# Substitutions in a minibinder against GldD

The starting design is a helical minibinder of 91 residues, modelled against the gliding motility lipoprotein GldD from Bacteroidota.

Target sequence: MKKLYVFVIMLLMGCSGNPVPKPRGFFRIDLPEKKYTSYDDATCPYRFDIPDYAIVLPDTNRFAEPCWKYVLYPKFRAQLYITYKNLHNDLAAFAEDSRDLVYKHTIKANAIDETVIHTPNKVYGMMYDIGGNAASNFQFYATDSVRHFIRGSLYFNAAPEADSLKPVVDFIKKDVKHLIQTLQWKN

Starting design: MKLTKEDKKYIAIGKLFNFSELVPSIKSPKDKEEFYKLISKADDNLYENALDGAEDRIKVKKKFFKKQKLEGKEEIIEYLDDILEELKELE

Structure prediction before any mutation:
């Protein structure tokens, strides 16, 4: 009798775990259903799909080159920064620079998982899933290997707290992976 | 979709992450390595992307780059000034 009650009390205490803290700089956010639409800037040699809660703005800063973009996720305080380069037999250099940006820029990362990109749309490259307190949680490069080179970097505008942000980060990473899967070259 | 004033402030601050994206425009491997070291040190001061103190953190980054012997640092400083002006216009 007493041993059974002690065991039951311990089980009840074990089930009362602490509530998960909200991410810093975020209130409780309901994760919407995903509904994708096409983004196609007629002046740029690429197109892709974005969720209906995202918007795309051109990069007009003093360093911007043609077809550099921000894919913004304002509700989640996140952005995907996209750069575009024309290749001139220099794919290896751009791919090396992309890898160096991941490994040298994310010094607070505790893990980096590499995955090859290969889609039916002649999109080849690498994506980098970045764990820990890194400023960027996900980066990729995508190319047709001959003419077009795109680099994408995902940033969150909040203090990097890997565990408390993980559900939101994982949610937005799905959108970036979908963007990569739907990426098409227009030449 | 309509961006709030707060959204626009976070977008402006987010531009501070874009310095690393300049690396492919640097031709010299030695200058690329030096640039990586400099942006890593500067990013330690911008680790927090909160609105509170954002202008002061940008001013610290400007002061840091002013001390460097980096080709193109003046363009970096002007870029930081553009962000500061954008934030001030949103106040």
């Amino acid at each position: 009798m007493k041993k059974l009650y002690v065991f039951v009390i311990m089980l009840l205490m074990g089930c009362s775990g602490n509530p998960v803290p909200k991410p810093r700089g975020f209130f409780r956010i309901d994760l919407p259903e995903k509904k994708y639409t096409s983004y196609d800037d007629a002046t740029c040699p690429y197109r892709f799909d974005i969720p209906d809660y995202a918007i795309v703005l051109p990069d007009t800063n003093r360093f911007a080159e043609p077809c550099w973009k921000y894919v913004l996720y304002p509700k989640f305080r996140a952005q995907l920064y996209i750069t575009y380069k024309n290749l001139h037999n220099d794919l290896a250099a751009f791919a090396e620079d992309s890898r160096d940006l991941v490994y040298k820029h994310t010094i607070k990362a505790n893990a980096i998982d590499e995955t090859v990109i290969h889609t039916p749309n002649k999109v080849y490259g690498m994506m980098y899933d970045i764990g820990g307190n890194a400023a960027s949680n996900f980066q990729f490069y995508a190319t047709d290997s001959v003419r077009h080179f795109i680099r994408g970097s995902l940033y969150f505008n909040a203090a990097p707290e890997a565990d408390s942000l993980k559900p939101v980060v994982d949610f937005i990473k799905k959108d970036v992976k979908h963007l990569i899967q739907t990426l098409q070259w227009k030449n | 979709m309509k961006l709030t004033k707060e959204d626009k402030k976070y977008i402006a601050i987010g531009k501070l992450f874009n310095f690393s994206e300049l690396v492919p425009s640097i031709k010299s491997p030695k200058d690329k390595e030096e640039f990586y070291k400099l942006i890593s040190k500067a990013d330690d001061n911008l680790y927090e992307n909160a609105l509170d103190g954002a202008e002061d953190r940008i001013k610290v980054k400007k002061k840091f780059f002013k001390k460097q012997k980096l080709e193109g640092k003046e363009e970096i400083i002007e870029y930081l000034d553009d962000i500061l002006e954008e934030l001030k216009e949103l106040e």

The binder's helix 1 lies across the target's strands, meeting Arg77, Tyr81, Arg151 and Tyr155. Helix 2 runs beside a target helix bearing Asp97, Lys104 and His105, while helix 4 reaches the target loop from Asn61 to Phe63.

All structures and binding outcomes here are computational estimates, and none has been measured. Each mutant is built on and compared with the reference, the best design so far.

## Y79T

Y79T is computed to be favorable and becomes the reference. In helix 4, Tyr79 rests on the target's Asn61 and Phe63, whereas threonine only grazes that loop. Helix 1 gains contacts, with Ile11 reaching target Tyr70, and Phe17 and the Gly14 backbone engaging target Tyr81, though a few others are lost. Removing the ring may let helix 1 settle differently.

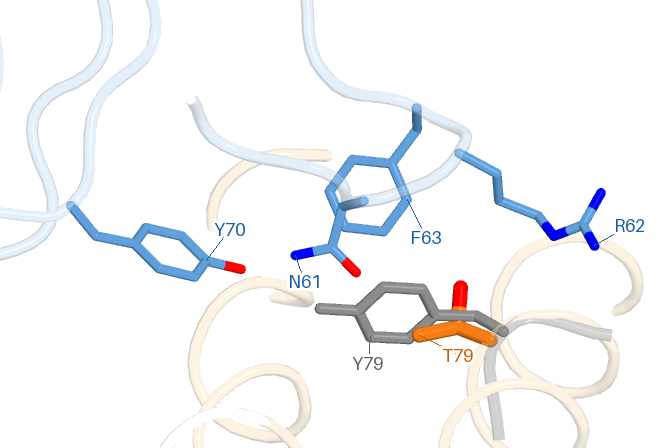
Y79T beside target Asn61, Arg62, Phe63 and Tyr70, with the old side chain gray, the new one orange and target residues blue. Throughout, dashed lines are the polar contacts of just the one model drawn; only those that persist from model to model count as bonds in the text.

## M1W and D82W

Together, M1W and D82W are computed to be strongly unfavorable. At the binder's N-terminus, Trp1 keeps methionine's contact with target Ile55 but not with Tyr53. In helix 4, Trp82 lies against target Thr60 and Asn61, giving up aspartate's salt bridge to Arg62. Losing that charge pair is a plausible cost, but neither substitution is tested alone.

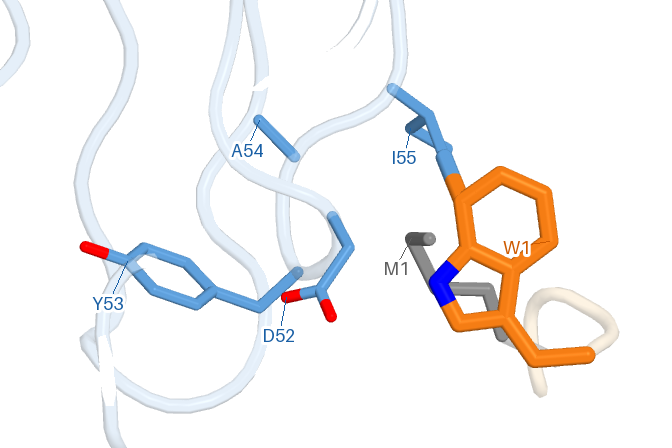
M1W near target Tyr53 and Ile55.

## G14F and Y36K

The mutant carrying G14F and Y36K is computed to be unfavorable. In helix 1, Phe14 reaches target Gln79 and Tyr155 through Asn157, but glycine's backbone hydrogen bond to Tyr81 disappears. In helix 2, Lys36 forms salt bridges with target Asp97 and Asp100, abandoning tyrosine's packing on Leu101 and Lys104. Either trade could be responsible.

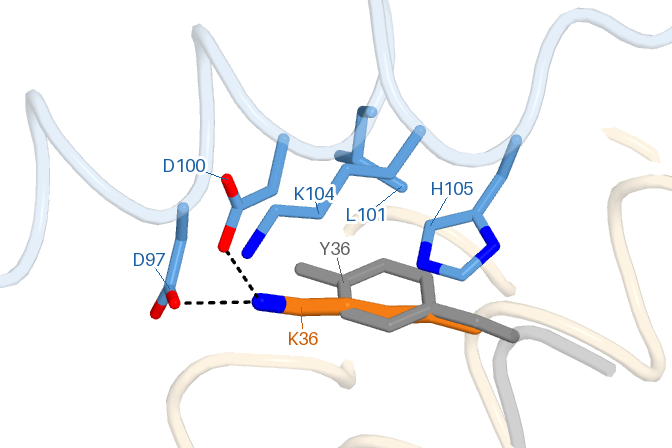
Y36K among target Asp97, Asp100, Leu101 and Lys104.

## G14Y and V23W

Pairing G14Y with V23W is also computed to be unfavorable. Tyr14 hydrogen bonds to the backbone of target Arg77 instead of Tyr81. Further along helix 1, Val23 touches target Asp97, while tryptophan extends to Asp100, Leu101 and Lys104. The binder shifts, and its Ile11 and Phe17 leave target Tyr70 and Tyr81, suggesting that the combined bulk displaces the helix.

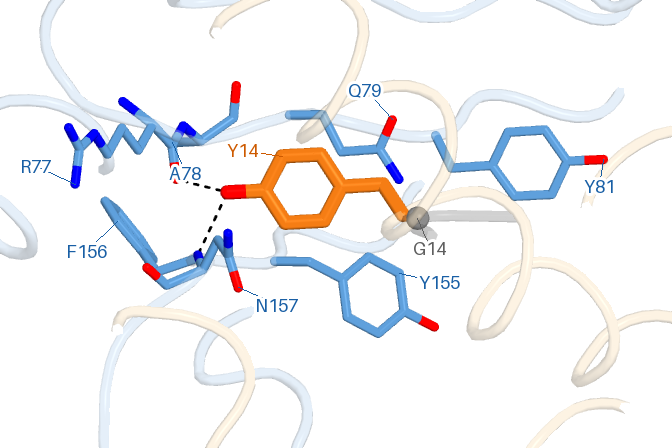
G14Y with target Arg77, Gln79, Tyr81 and Asn157.

## L22V

Shortening the side chain with L22V is computed to be unfavorable. Valine still touches target Phe63 from helix 1, but binder Phe19 loses that ring and Pro24 loses target Phe94. Leucine's longer reach probably supports the surrounding hydrophobic packing better.

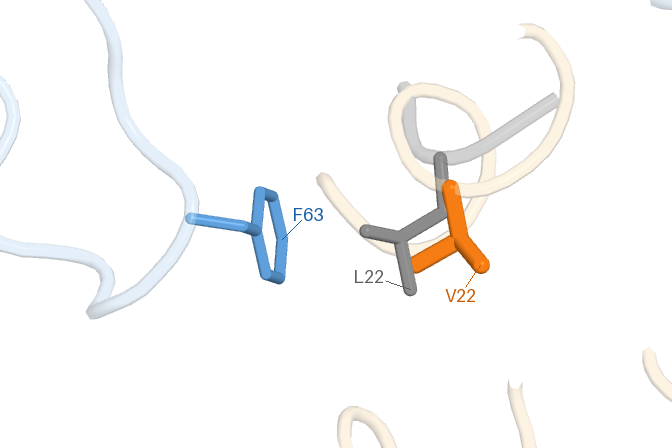
L22V next to target Phe63.

## I39S

For I39S, the computed effect is unfavorable. Ile39 in helix 2 leans on target His105, which the small, polar serine scarcely reaches, and the binder changes position. The nonpolar bulk may help keep this helix in place.

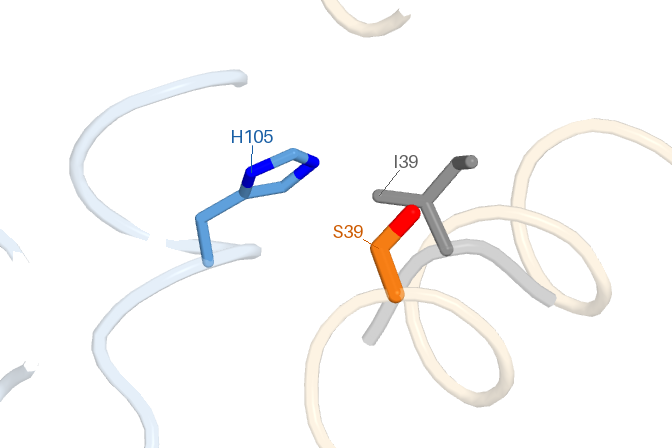
I39S next to target His105.

## K15E

The charge reversal K15E is computed to be strongly unfavorable. Lys15 in helix 1 hydrogen bonds to target Thr60 and lies against Asn61. Glutamate bonds to target Tyr70 instead, but sits close to the negatively charged Asp59. Repulsion, together with the lost loop contacts, likely outweighs the new bond.

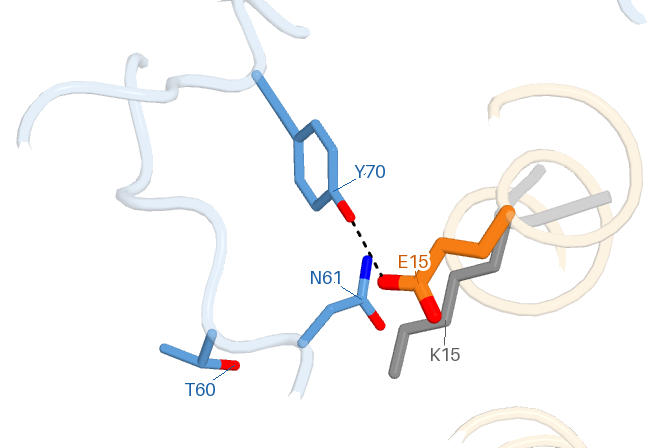
K15E with target Thr60, Asn61 and Tyr70.

## S20Q and G72K

Combined, S20Q and G72K are computed to be favorable, and this mutant becomes the reference, retaining Y79T. In helix 1, Gln20 keeps serine's contact with target Leu101 and adds a hydrogen bond to Tyr155, although binder Glu21 loses its bond to target Thr83. Binder loop position 72 makes no lasting target contact as either residue. Glutamine's longer polar side chain is the visible explanation, but an indirect contribution from Lys72 cannot be excluded.

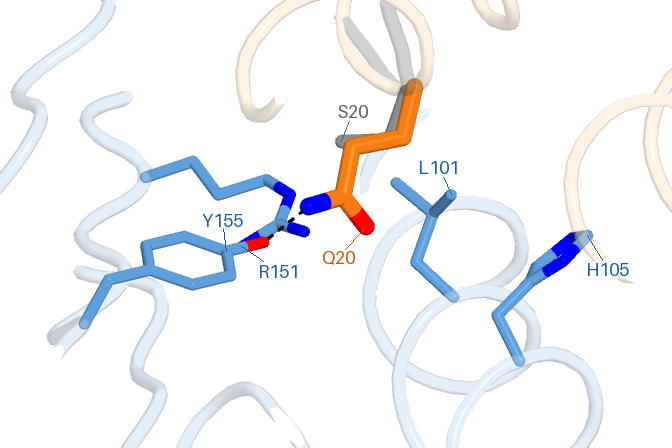
S20Q with target Leu101, His105, Arg151 and Tyr155.

## G14L

On its own, G14L is computed to be unfavorable. Leucine touches target Gln79, but the backbone bond to Tyr81 goes, as do the contacts of binder Ile11 with Tyr70 and Phe17 with Tyr81. Both aromatic substitutions at position 14 come with the same losses, suggesting that glycine lets helix 1 approach the strands closely.

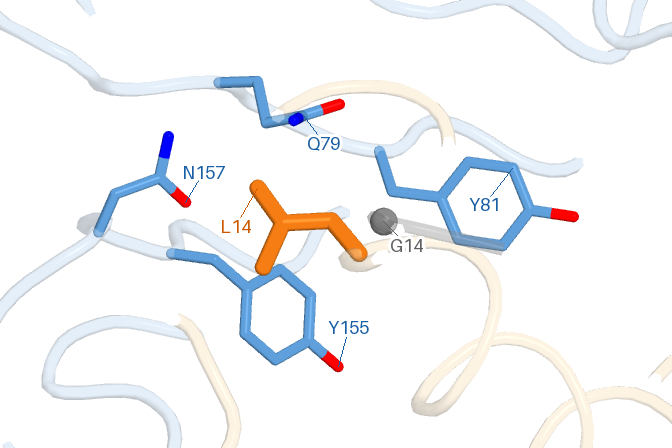
G14L with target Gln79, Tyr81, Tyr155 and Asn157.

## D7E

The conservative substitution D7E is computed to be unfavorable. Asp7, early in helix 1, just brushes target Pro74, and the longer glutamate packs against it. Binder Asn18 and Gln20 also gain hydrogen bonds, so the contacts do not explain the result.

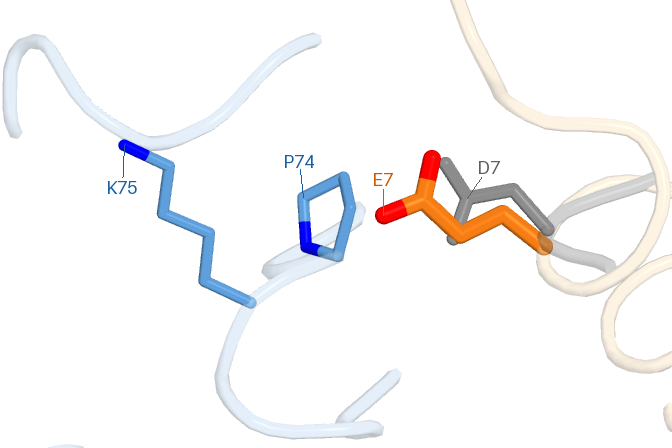
D7E near target Pro74 and Lys75.

## F17Q and N18A

Changing two neighbors in helix 1, F17Q and N18A, is computed to be unfavorable. Phe17 contacts target Tyr81 and Tyr155, while glutamine keeps only Tyr155. Ala18 touches target Phe63 and Tyr81 but cannot make asparagine's hydrogen bond to Asp59. The Gly14 backbone bond also goes. Aromatic packing and polar anchoring are lost together, so their costs cannot be separated.

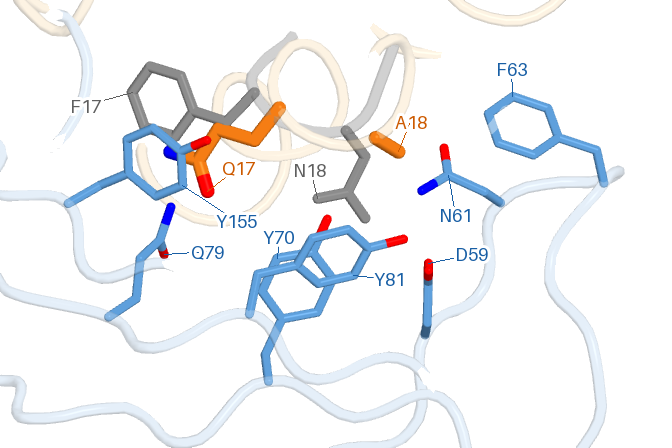
F17Q and N18A with target Asp59, Phe63, Tyr81 and Tyr155.

## K32Q

With K32Q, the change is computed to be unfavorable. Lys32 in helix 2 forms a salt bridge with target Asp97, whereas neutral glutamine finds no stable partner. Binder Tyr36 also loses target Asp100, and Gln20 loses Leu101. The charge pair appears to secure the binder against the target helix.

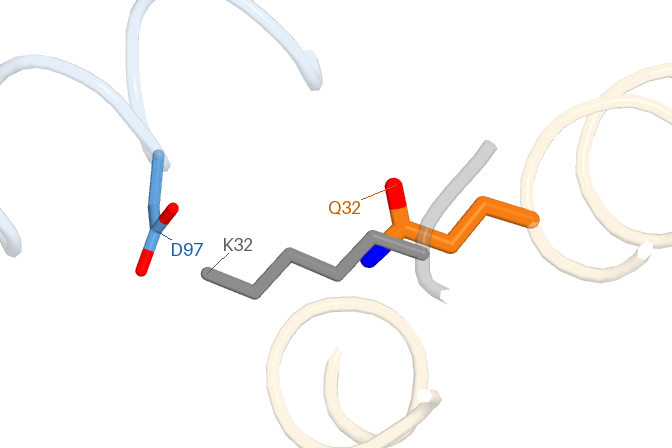
K32Q next to target Asp97.

## Y47D

Y47D is computed to be about neutral, and the reference keeps tyrosine. In the loop after helix 2, Tyr47 rests on target Pro160, while aspartate only skims Ala159. The ring's contact seems to contribute little.

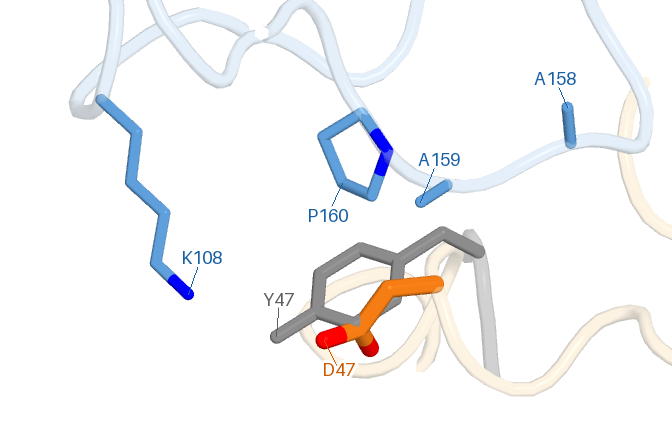
Y47D near target Ala159 and Pro160.

## Q20Y

Introducing a ring with Q20Y is computed to be unfavorable. Tyrosine keeps target Leu101 and adds His105, but forfeits glutamine's hydrogen bond to Tyr155. Serine also lacks that bond, consistent with this position benefiting more from a well-placed polar group than from extra packing.

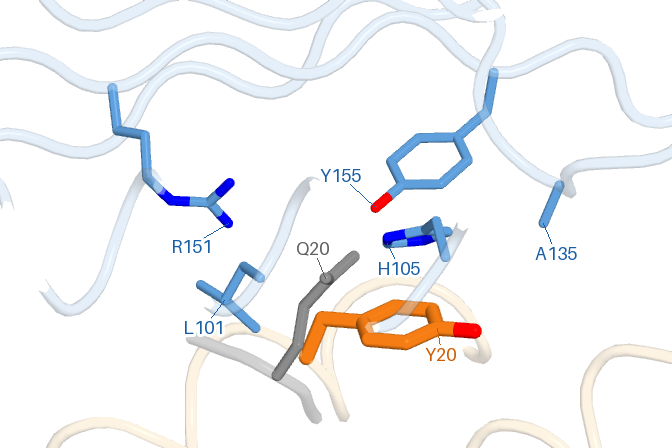
Q20Y with target Leu101, His105 and Tyr155.

## E78Y

The computed effect of E78Y is roughly neutral, so Glu78 stays. Both side chains lie against target Arg62 from helix 4. Tyrosine adds a hydrogen bond to the backbone of target Phe63, while binder Phe19 loses contact with that residue. The gains and losses may cancel.

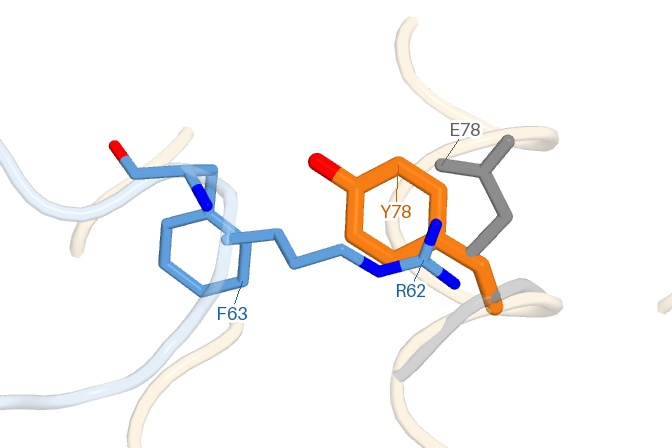
E78Y beside target Arg62 and Phe63.

## L22A

L22A is computed to be unfavorable. Alanine no longer holds target Phe63, and binder Ile11 loses target Tyr70, despite new contacts from Leu3 and Tyr10. As with valine, the side chain seems too short to replace leucine against this ring.

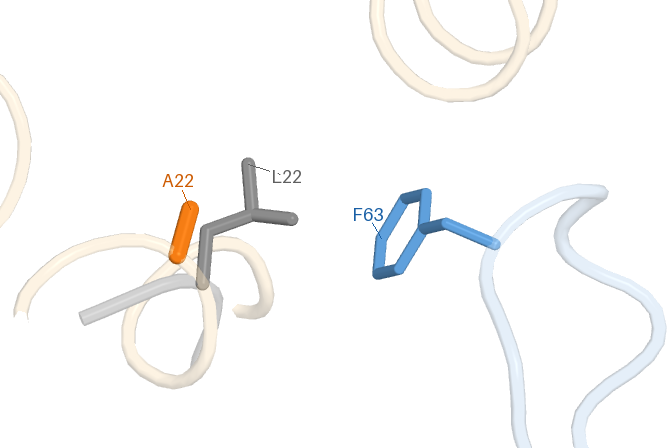
L22A next to target Phe63.

## The resulting design

The best design carries Y79T, S20Q and G72K. It is computed to be favorable relative to the start, with a confidently predicted interface.

Final design: MKLTKEDKKYIAIGKLFNFQELVPSIKSPKDKEEFYKLISKADDNLYENALDGAEDRIKVKKKFFKKQKLEKKEEIIETLDDILEELKELE

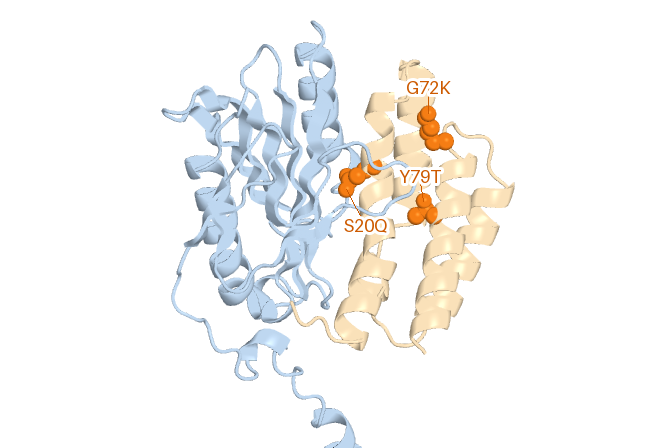
The final complex, with the target pale blue, the binder pale orange and the side chains that differ from the start as orange spheres.

## What the target wants from a binder

The predictions favor a close-fitting helix 1, with glycine at binder position 14 near target Tyr81, leucine at 22 against Phe63, and lysine at 15 beside the Asp59 loop. Glutamine at 20 appears to suit target Leu101 and Tyr155. Binder Phe17 and Asn18, tested only together, are best retained. Binder Glu6 and Glu21 pair with target Arg77 and Arg151, though their importance is untested.

In helix 2, the predictions favor a positive charge at 32 for target Asp97 and nonpolar bulk at 39 near His105. In helix 4, they prefer threonine to tyrosine at 79. Evidence for keeping binder Tyr36 and Asp82 comes only from double mutants, while positions 47 and 78 tolerate the substitutions tried.

The changes predicted to weaken binding, and so to be avoided, include bulk at binder position 14, a negative charge at 15, glutamate at 7, tyrosine at 20, smaller side chains at 22 or 39, and loss of the charge at 32.